# Nanobody substitutions against YhbY

The target is the ribosome assembly RNA-binding protein YhbY from Eubacteriales.

Target sequence: MINGKQRAMLRKMGNRLDPTIQIGKGGINENVINEARRELFDKELVKISVLRNVPESTKQISDEIARQTGAEVVQVIGRKFVLYKRNEEEPIIML

Starting nanobody, numbered sequentially like the target: DVQLQASGGGSVQAGGSLRLSCVASQNINSLYWMGWYRQVPGSQRERVALIVIGEPFYAGSVEGRFTISRDNAKNSIYLQMNNLKPEDSAVYYCRAKDSGSYWGQGTQVTVSS

Computed backbone of the complex, before any changes:
């Protein structure tokens, strides 16, 4: 679990990210989860956007993807959210 | 594939400074992170400094003495090494990662007492 100082660093970094995964009408599915797992493994920090036609709230979607990937939610801003997961084999972001 | 070319190594006395350079074959803005590793014979490569999403990170042994930076116009990153110690002697490698991991050839740094 990340502490407040660590979360602040991750939010600073997350503000510089562009979304690389978009969640559309199909919602959360296996392809979305697998893509999120791959990006978290490669990058530890990923930004995801939720298109307007998705009925679930961005918070609901972020919590569910975090649960399925083992990630932590760093922030939710509007229709975007940032996930963090430490790569235990080769950590990149040194918190 | 990303090609990385490291240079700037050499010999200096303890307390001296060196600046390493690493030139990438593609726009470094498209790379998720870049950085420097070093290796002494018989040991594994150890991480020295990284730039990840614009944020620099340093190994504790070099913090305060080394500075990593980037120059997008030259597709390059640099490692400014100040107050060098004999323990800093190693082959220094540049590394970059997006979906793959790419290594440059090493450049030797030798610090004498």
């Amino acid at each position: 679990m990340i502490n407040g100082k660590q979360r602040a660093m991750l939010r600073k970094m997350g503000n510089r990210l562009d979304p690389t995964i978009q969640i559309g009408k199909g919602g959360i599915n296996e392809n979305v989860i697998n893509e999120a797992r791959r990006e978290l493994f490669d990058k530890e920090l990923v930004k995801i956007s939720v298109l307007r036609n998705v009925p679930e709230s961005t918070k609901q979607i972020s919590d569910e993807i975090a649960r399925q990937t083992g990630a932590e939610v760093v922030q939710v801003i509007g229709r975007k959210f940032v996930l963090y997961k430490r790569n235990e084999e080769e950590p990149i972001i040194m918190l | 594939d990303v090609q990385l070319q490291a240079s700037g190594g050499g010999s200096v006395q303890a307390g001296g400074s060196l600046r390493l350079s690493c030139v990438a074959s593609q726009n470094i803005n498209s790379l998720y992170w870049m950085g420097w590793y070093r290796q002494v014979p018989g040991s594994q490569r150890e991480r020295v400094a990284l730039i990840v999403i614009g944020e620099p990170f340093y190994a504790g042994s070099v913090e305060g003495r080394f500075t990593i930076s980037r120059d997008n116009a030259k597709n390059s990153i640099y490692l400014q090494m100040n107050n060098l110690k004999p323990e800093d002697s190693a082959v220094y490698y540049c590394r970059a990662k997006d979906s793959g991991s790419y290594w440059g050839q090493g450049t030797q740094v030798t610090v004498s007492s």

All structures and effects on binding described here are computed, not measured in a laboratory.

## The CDR1 and CDR2 loops

What does tryptophan in place of the binder's Tyr32 do?

Predicted binding is improved. Tyrosine rests against target Lys43, while tryptophan also reaches target Asp42, so the broader ring probably helps by covering more surface. This variant becomes the running best.

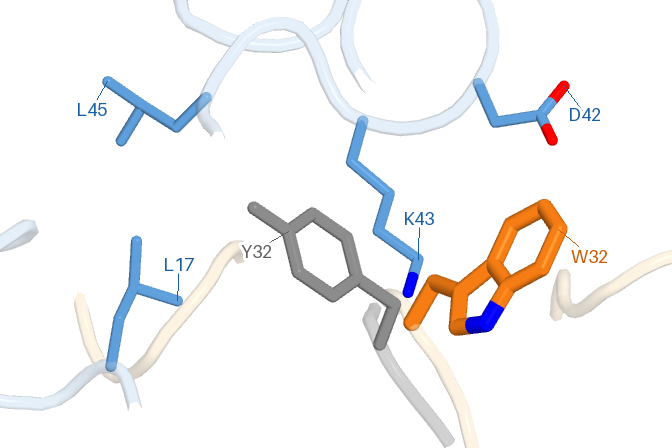
Tryptophan in place of Tyr32, with the old side chain gray, the new one orange, and target Leu17, Asp42, Lys43 and Leu45 blue. Each close-up shows one of several predicted models, with close polar atoms joined by dashes; a bond that most other predictions lack is treated as absent in the text.

What follows from phenylalanine in place of Trp32, glycine in place of Leu50, methionine in place of Ile53 and asparagine in place of Gly54?

The set is predicted to be severely damaging. No reliable complex emerges, so there are no new contacts to compare. Glycine removes the side chain that met target Ile92, but any of the substitutions could be responsible.

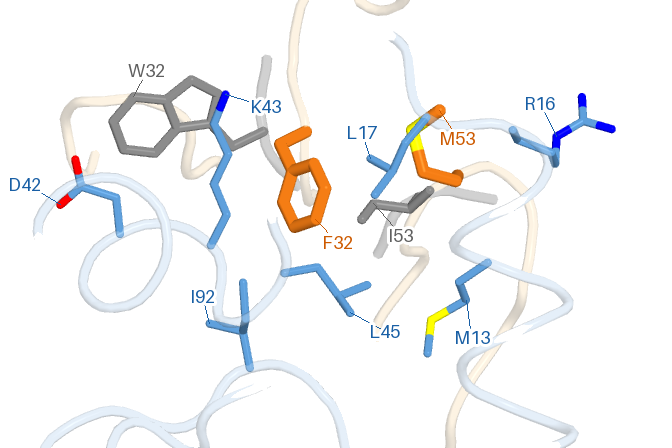
Methionine in place of Ile53 and phenylalanine in place of Trp32, near target Met13, Arg16, Leu17 and Lys43.

How does valine in place of the binder's Ile53 fare?

It is computed to be unfavorable. Valine keeps isoleucine's contacts with target Met13, Arg16 and Leu17, including the backbone hydrogen bond to Arg16, but loses target Leu45. The shorter side chain probably fills this largely hydrophobic patch less well. Binder Trp32 also trades target Asp42 for Leu17 and a hydrogen bond to the Lys43 backbone.

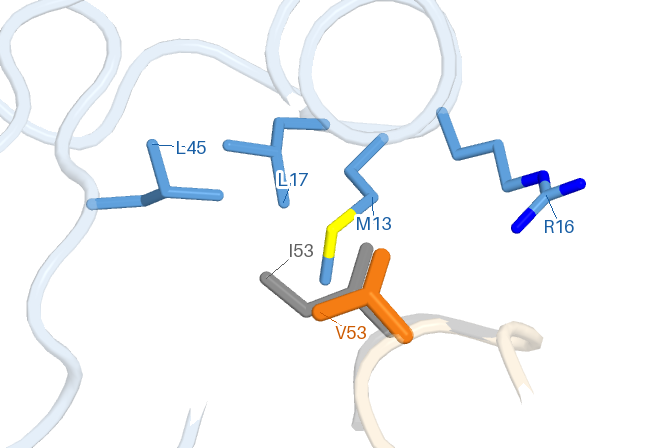
Valine in place of Ile53, beside target Met13, Arg16, Leu17 and Leu45.

What about leucine in place of both Ile53 and Gly54?

Predicted binding is reduced. Leu53 keeps the backbone hydrogen bond but no longer nestles against target Arg16 or Leu45, while Leu54, like glycine, only grazes Arg16. Leucine and isoleucine are the same size, so branching may matter, though the substitutions are not separated.

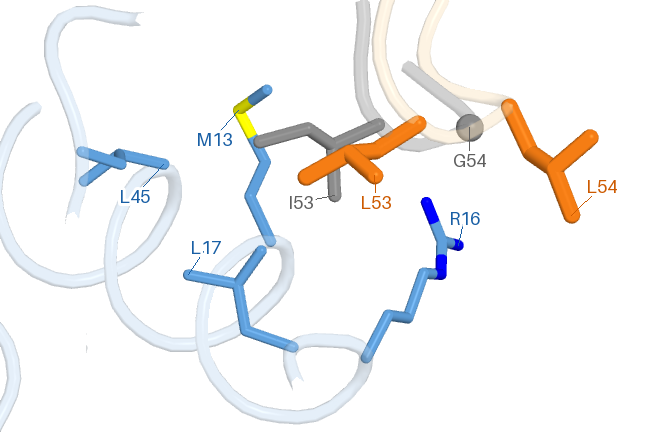
Leucine in place of Ile53 and Gly54, with target Met13, Arg16, Leu17 and Leu45.

What is the effect of proline in place of Gly54 with leucine in place of Phe57?

The pair is computed to be highly unfavorable, leaving the binder's placement uncertain. Phe57 had lain against target Met13, Ile93 and Met94. Losing its ring could be costly, as could stiffening the loop with proline. The Trp32 variant remains the running best.

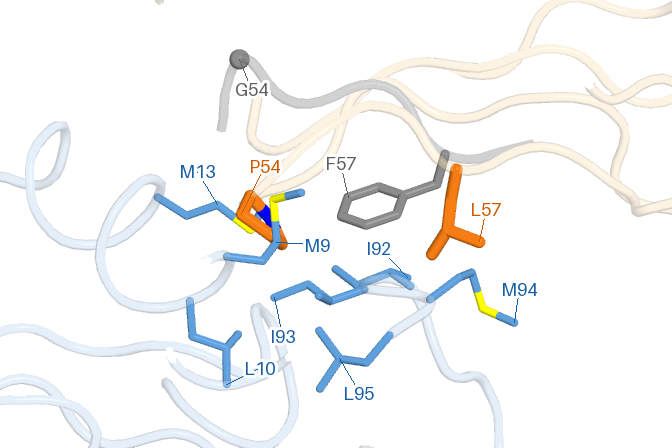
Leucine in place of Phe57 and proline in place of Gly54, overlaid on the earlier design's pose near target Met13, Ile93 and Met94.

## CDR3 alongside the other loops

What comes of phenylalanine in place of Leu31, valine in place of Ile53, histidine in place of Lys97 and tyrosine in place of Ser99?

The combination is predicted to be advantageous. In the running best, binder Lys97 and Ser99 have no stable contacts. His97 now touches and hydrogen-bonds to target Asp42. Tyr99 lies against target Asp42 and Lys43, hydrogen-bonding to Glu39 and, through its backbone, to Asp42.

Binder position 31 makes no lasting contact with either side chain, and Val53 again gives up target Leu45. Since valine alone was unfavorable, the CDR3 pair is the likeliest source of the gain. All four substitutions carry forward in the new running best.

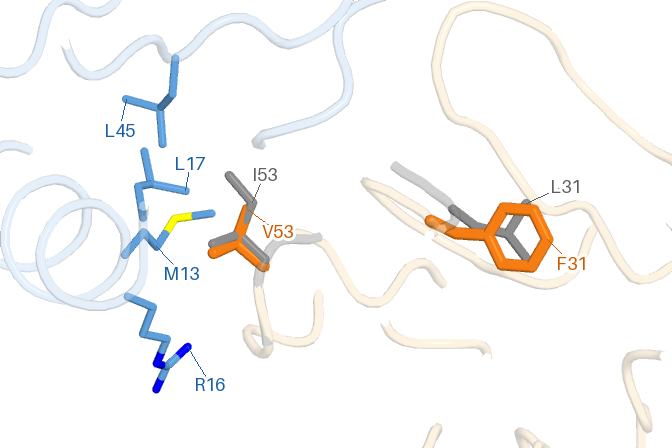
Valine in place of Ile53 and phenylalanine in place of Leu31, with target Met13, Arg16, Leu17 and Leu45.

How does the binder respond to glycine in place of Trp32, phenylalanine in place of Val53, aspartate in place of Glu55 and glutamate in place of Asp98?

Predicted binding is sharply reduced, and no dependable pose is found. Glycine removes the ring that covered target Leu17, Lys43 and Leu45. Both acid swaps keep their charge but change reach, which could disturb the salt bridges from binder Glu55 to target Lys12 and Arg16, and from binder Asp98 to target Lys43. The cause cannot be singled out.

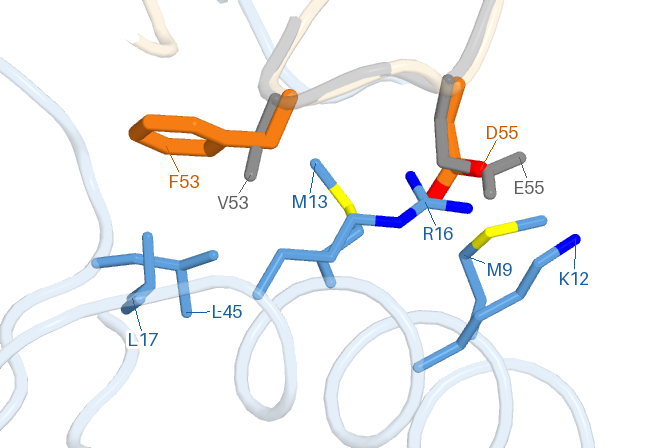
Aspartate in place of Glu55 and phenylalanine in place of Val53, overlaid on the earlier design's pose near target Lys12, Met13, Arg16 and Leu17.

What happens with glutamate in place of Trp33 and glycine in place of Tyr99?

This variant is predicted to be very damaging. Glu33 only brushes target Ile92, a hydrophobic residue that tryptophan had covered and that is a poor partner for a charge. Gly99 loses tyrosine's hydrogen bonds and scarcely meets target Asp42 and Lys43. Both losses plausibly contribute.

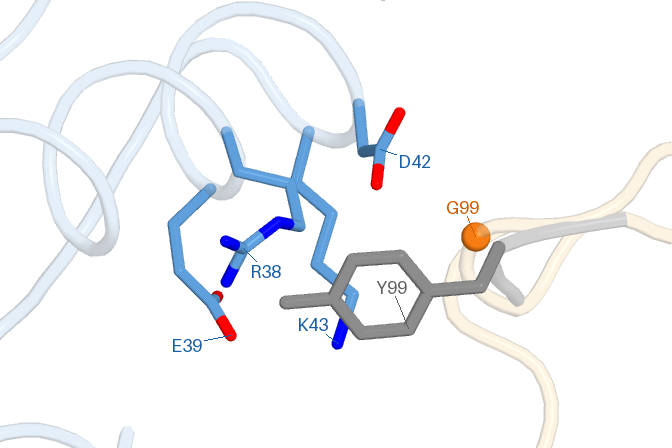
Glycine in place of Tyr99, facing target Arg38, Glu39, Asp42 and Lys43.

What results from tryptophan in place of Val53 and glutamine in place of Asp98?

The result is computed to be strongly unfavorable, with no trustworthy binding arrangement. Tryptophan may be too bulky for valine's spot against target Met13, Arg16 and Leu17. Glutamine also removes the charge that paired with target Lys43.

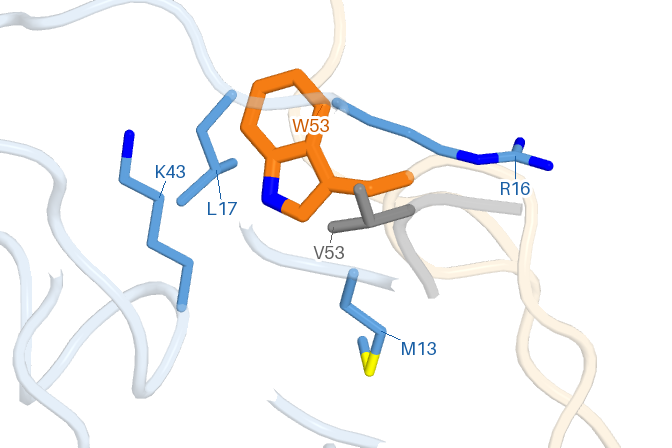
Tryptophan in place of Val53, near target Met13, Arg16, Leu17 and Lys43.

Where does proline in place of Gly54 with isoleucine in place of Phe57 lead?

Predicted binding falls steeply, and the pose is again unresolved. As before, proline arrives together with the loss of the ring facing target Met13, Ile93 and Met94, so their effects remain entangled.

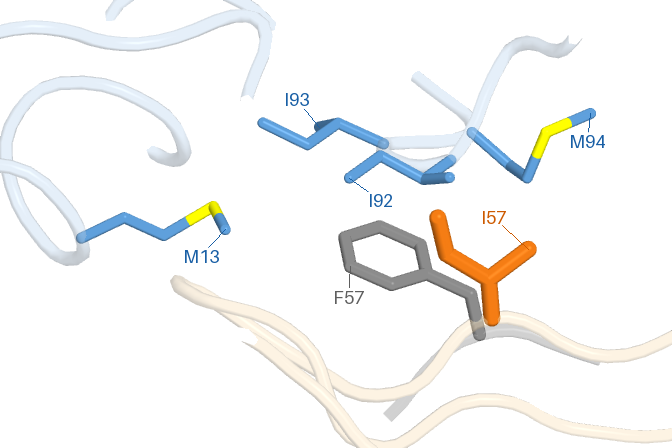
Isoleucine in place of Phe57, overlaid on the earlier design's pose beside target Met13, Ile92, Ile93 and Met94.

What does asparagine in place of the binder's Asp98 do?

It is predicted to be tolerated, with binding essentially unchanged. Aspartate forms a salt bridge with target Lys43 but sits near the like charge of target Asp42. Asparagine hydrogen-bonds to Lys43 instead, so lost attraction and relieved repulsion may roughly cancel. The running best keeps Asp98.

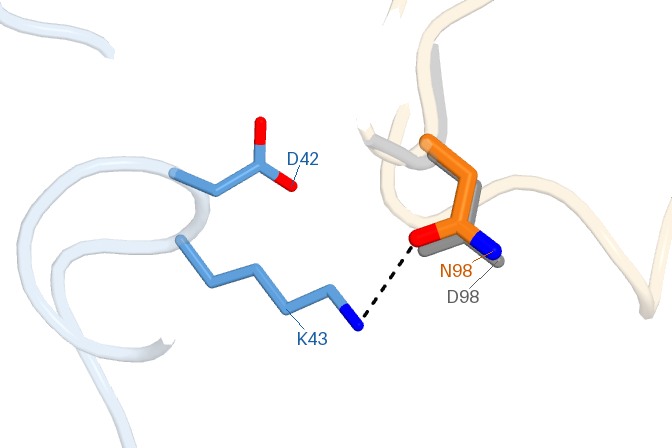
Asparagine in place of Asp98, beside target Asp42 and Lys43.

What is the outcome of tyrosine in place of Trp32, phenylalanine in place of Trp33, lysine in place of His97 and serine in place of Tyr99?

These substitutions are computed to be unfavorable. Tyr32 stays well engaged around target Leu17 and Lys43, and Phe33 still meets target Ile92. However, Lys97 touches target Asp42 without histidine's hydrogen bond, Ser99 has no lasting partner, and binder Asp98 loses its salt bridge. The weakened CDR3 contacts are a plausible explanation.

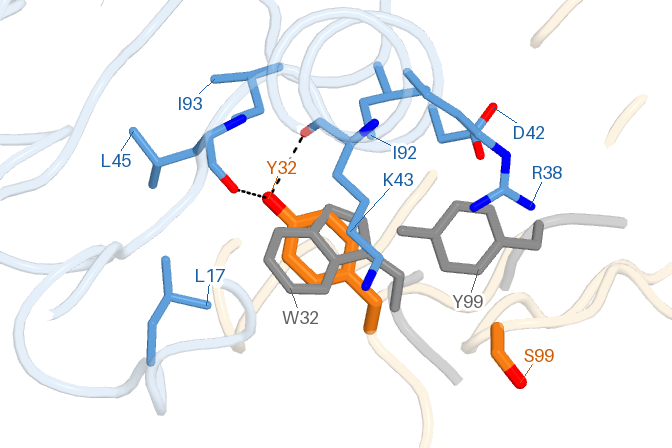
Tyrosine in place of Trp32 and serine in place of Tyr99, near target Leu17, Asp42, Lys43, Leu45 and Ile92.

## Around target Met13, Leu17 and Ile92 to Met94

How do methionine in place of Trp33 and tryptophan in place of Phe57 fare?

Predicted binding is improved. Met33 preserves the hydrophobic contact with target Ile92, while Trp57 keeps target Met94 but leaves Met13 and Ile93. Binder Leu50 shifts from target Ile92 to Met94, and binder Val53 loses target Leu17. Binder His97 gains target Ile92 and now hydrogen-bonds to the Asp42 backbone. These exchanges do not clearly explain the gain, and neither substitution is tested alone. Both enter the running best.

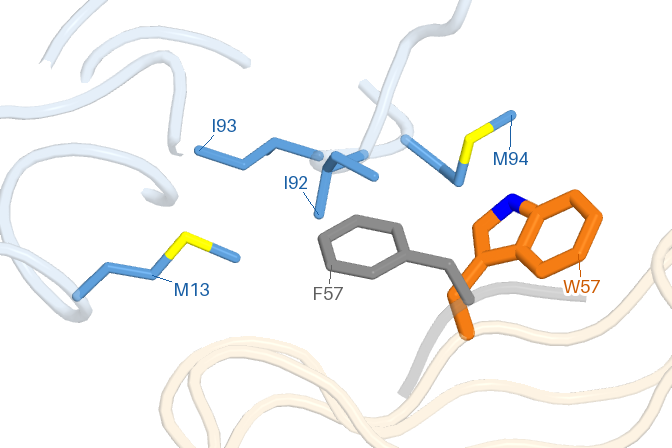
Tryptophan in place of Phe57, with target Met13, Ile92, Ile93 and Met94.

What about tryptophan in place of the binder's Val52?

It is predicted to be severely damaging. Tryptophan retains valine's contacts with target Met13, Ile92 and Ile93 and adds Met94, but binder Glu55 stops lying snugly against target Lys12, Met13 and Arg16. The large ring probably displaces this part of the loop, costing more than it adds.

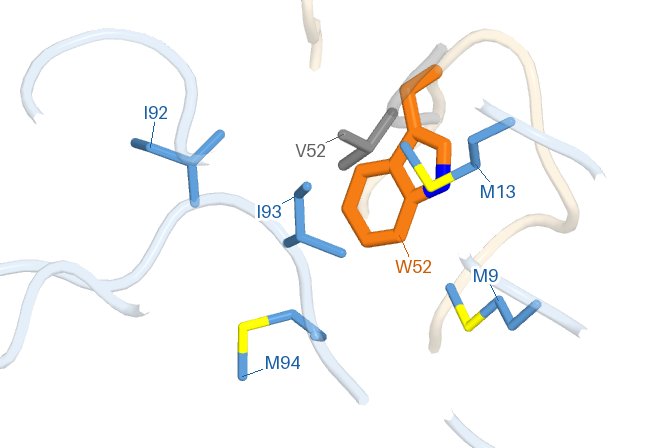
Tryptophan in place of Val52, among target Met9, Met13, Ile92, Ile93 and Met94.

What follows from serine in place of Trp32 and isoleucine in place of Glu55?

Predicted binding is greatly reduced. Ser32 still touches target Lys43 but loses Leu17, Leu45 and the hydrogen bond to the Lys43 backbone. Ile55 stays against target Lys12, Met13 and Arg16, yet cannot form glutamate's salt bridges. Either loss could account for much of the decline.

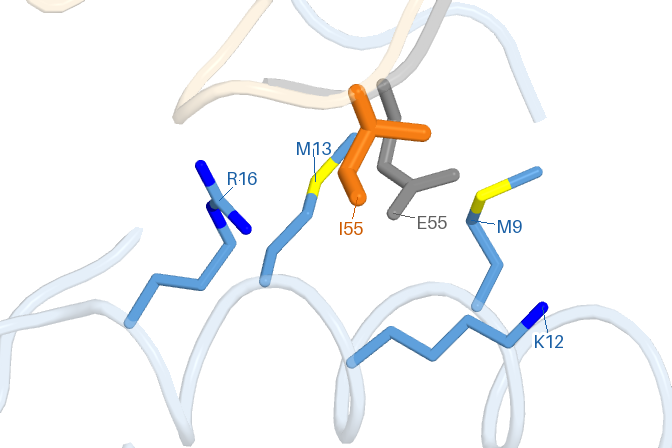
Isoleucine in place of Glu55, beside target Met9, Lys12, Met13 and Arg16.

What is the effect of arginine in place of Trp32 and alanine in place of Trp57?

The pair is computed to be highly unfavorable, and the model cannot place the binder reliably. Arginine would bring a positive charge near target Lys43, Leu17 and Leu45, while alanine removes the ring resting on target Met94. Both are plausible causes.

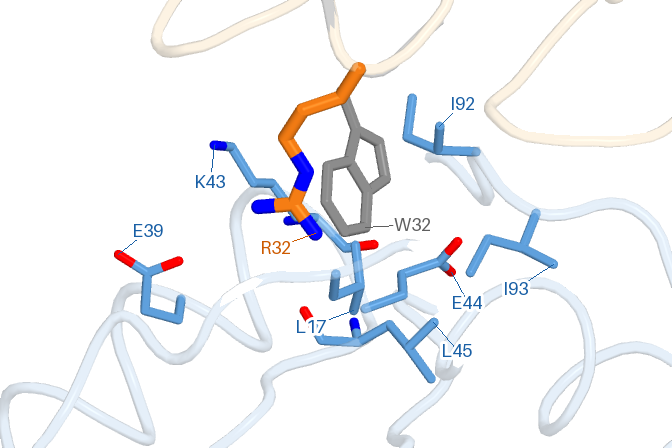
Arginine in place of Trp32, overlaid on the earlier design's pose near target Leu17, Lys43, Leu45 and Ile92.

## The whole interface

The best design overall carries Phe31, Trp32, Met33, Val53, Trp57, His97 and Tyr99. Its predicted binding is far better than the starting nanobody's, and its interface is modelled with confidence.

Final sequence: DVQLQASGGGSVQAGGSLRLSCVASQNINSFWMMGWYRQVPGSQRERVALIVVGEPWYAGSVEGRFTISRDNAKNSIYLQMNNLKPEDSAVYYCRAHDYGSYWGQGTQVTVSS

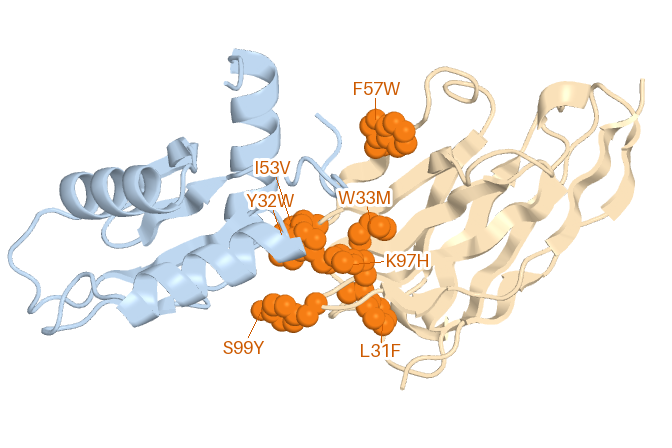
The final complex, with the target pale blue, the binder pale orange and side chains that differ from the start as orange spheres.

Against this target, the predictions favor a large aromatic at binder position 32, preferably tryptophan, covering target Leu17, Lys43 and Leu45. Near target Met13 they favor compact, branched side chains: valine at binder position 52, and isoleucine or valine at 53, where isoleucine does better in the direct comparison. Target Ile92 and Met94 suit hydrophobic partners such as binder Met33, Leu50 and an aromatic at 57.

At the polar edges, the favored designs pair binder Glu55 with target Lys12 and Arg16, and set binder His97 and Tyr99 against target Glu39, Asp42 and Lys43. Either aspartate or asparagine serves at binder position 98. Binder Arg95 pairs with target Glu90, and framework Arg47 hydrogen-bonds to the target's Pro91 backbone, though neither is varied.

The clearest thing to avoid is tryptophan at binder position 52. On evidence from combined substitutions only, the predictions also disfavor large rings at 53, proline at 54, non-aromatic residues at 32 or 57, glutamate at 33, loss of Glu55, and small residues at 99.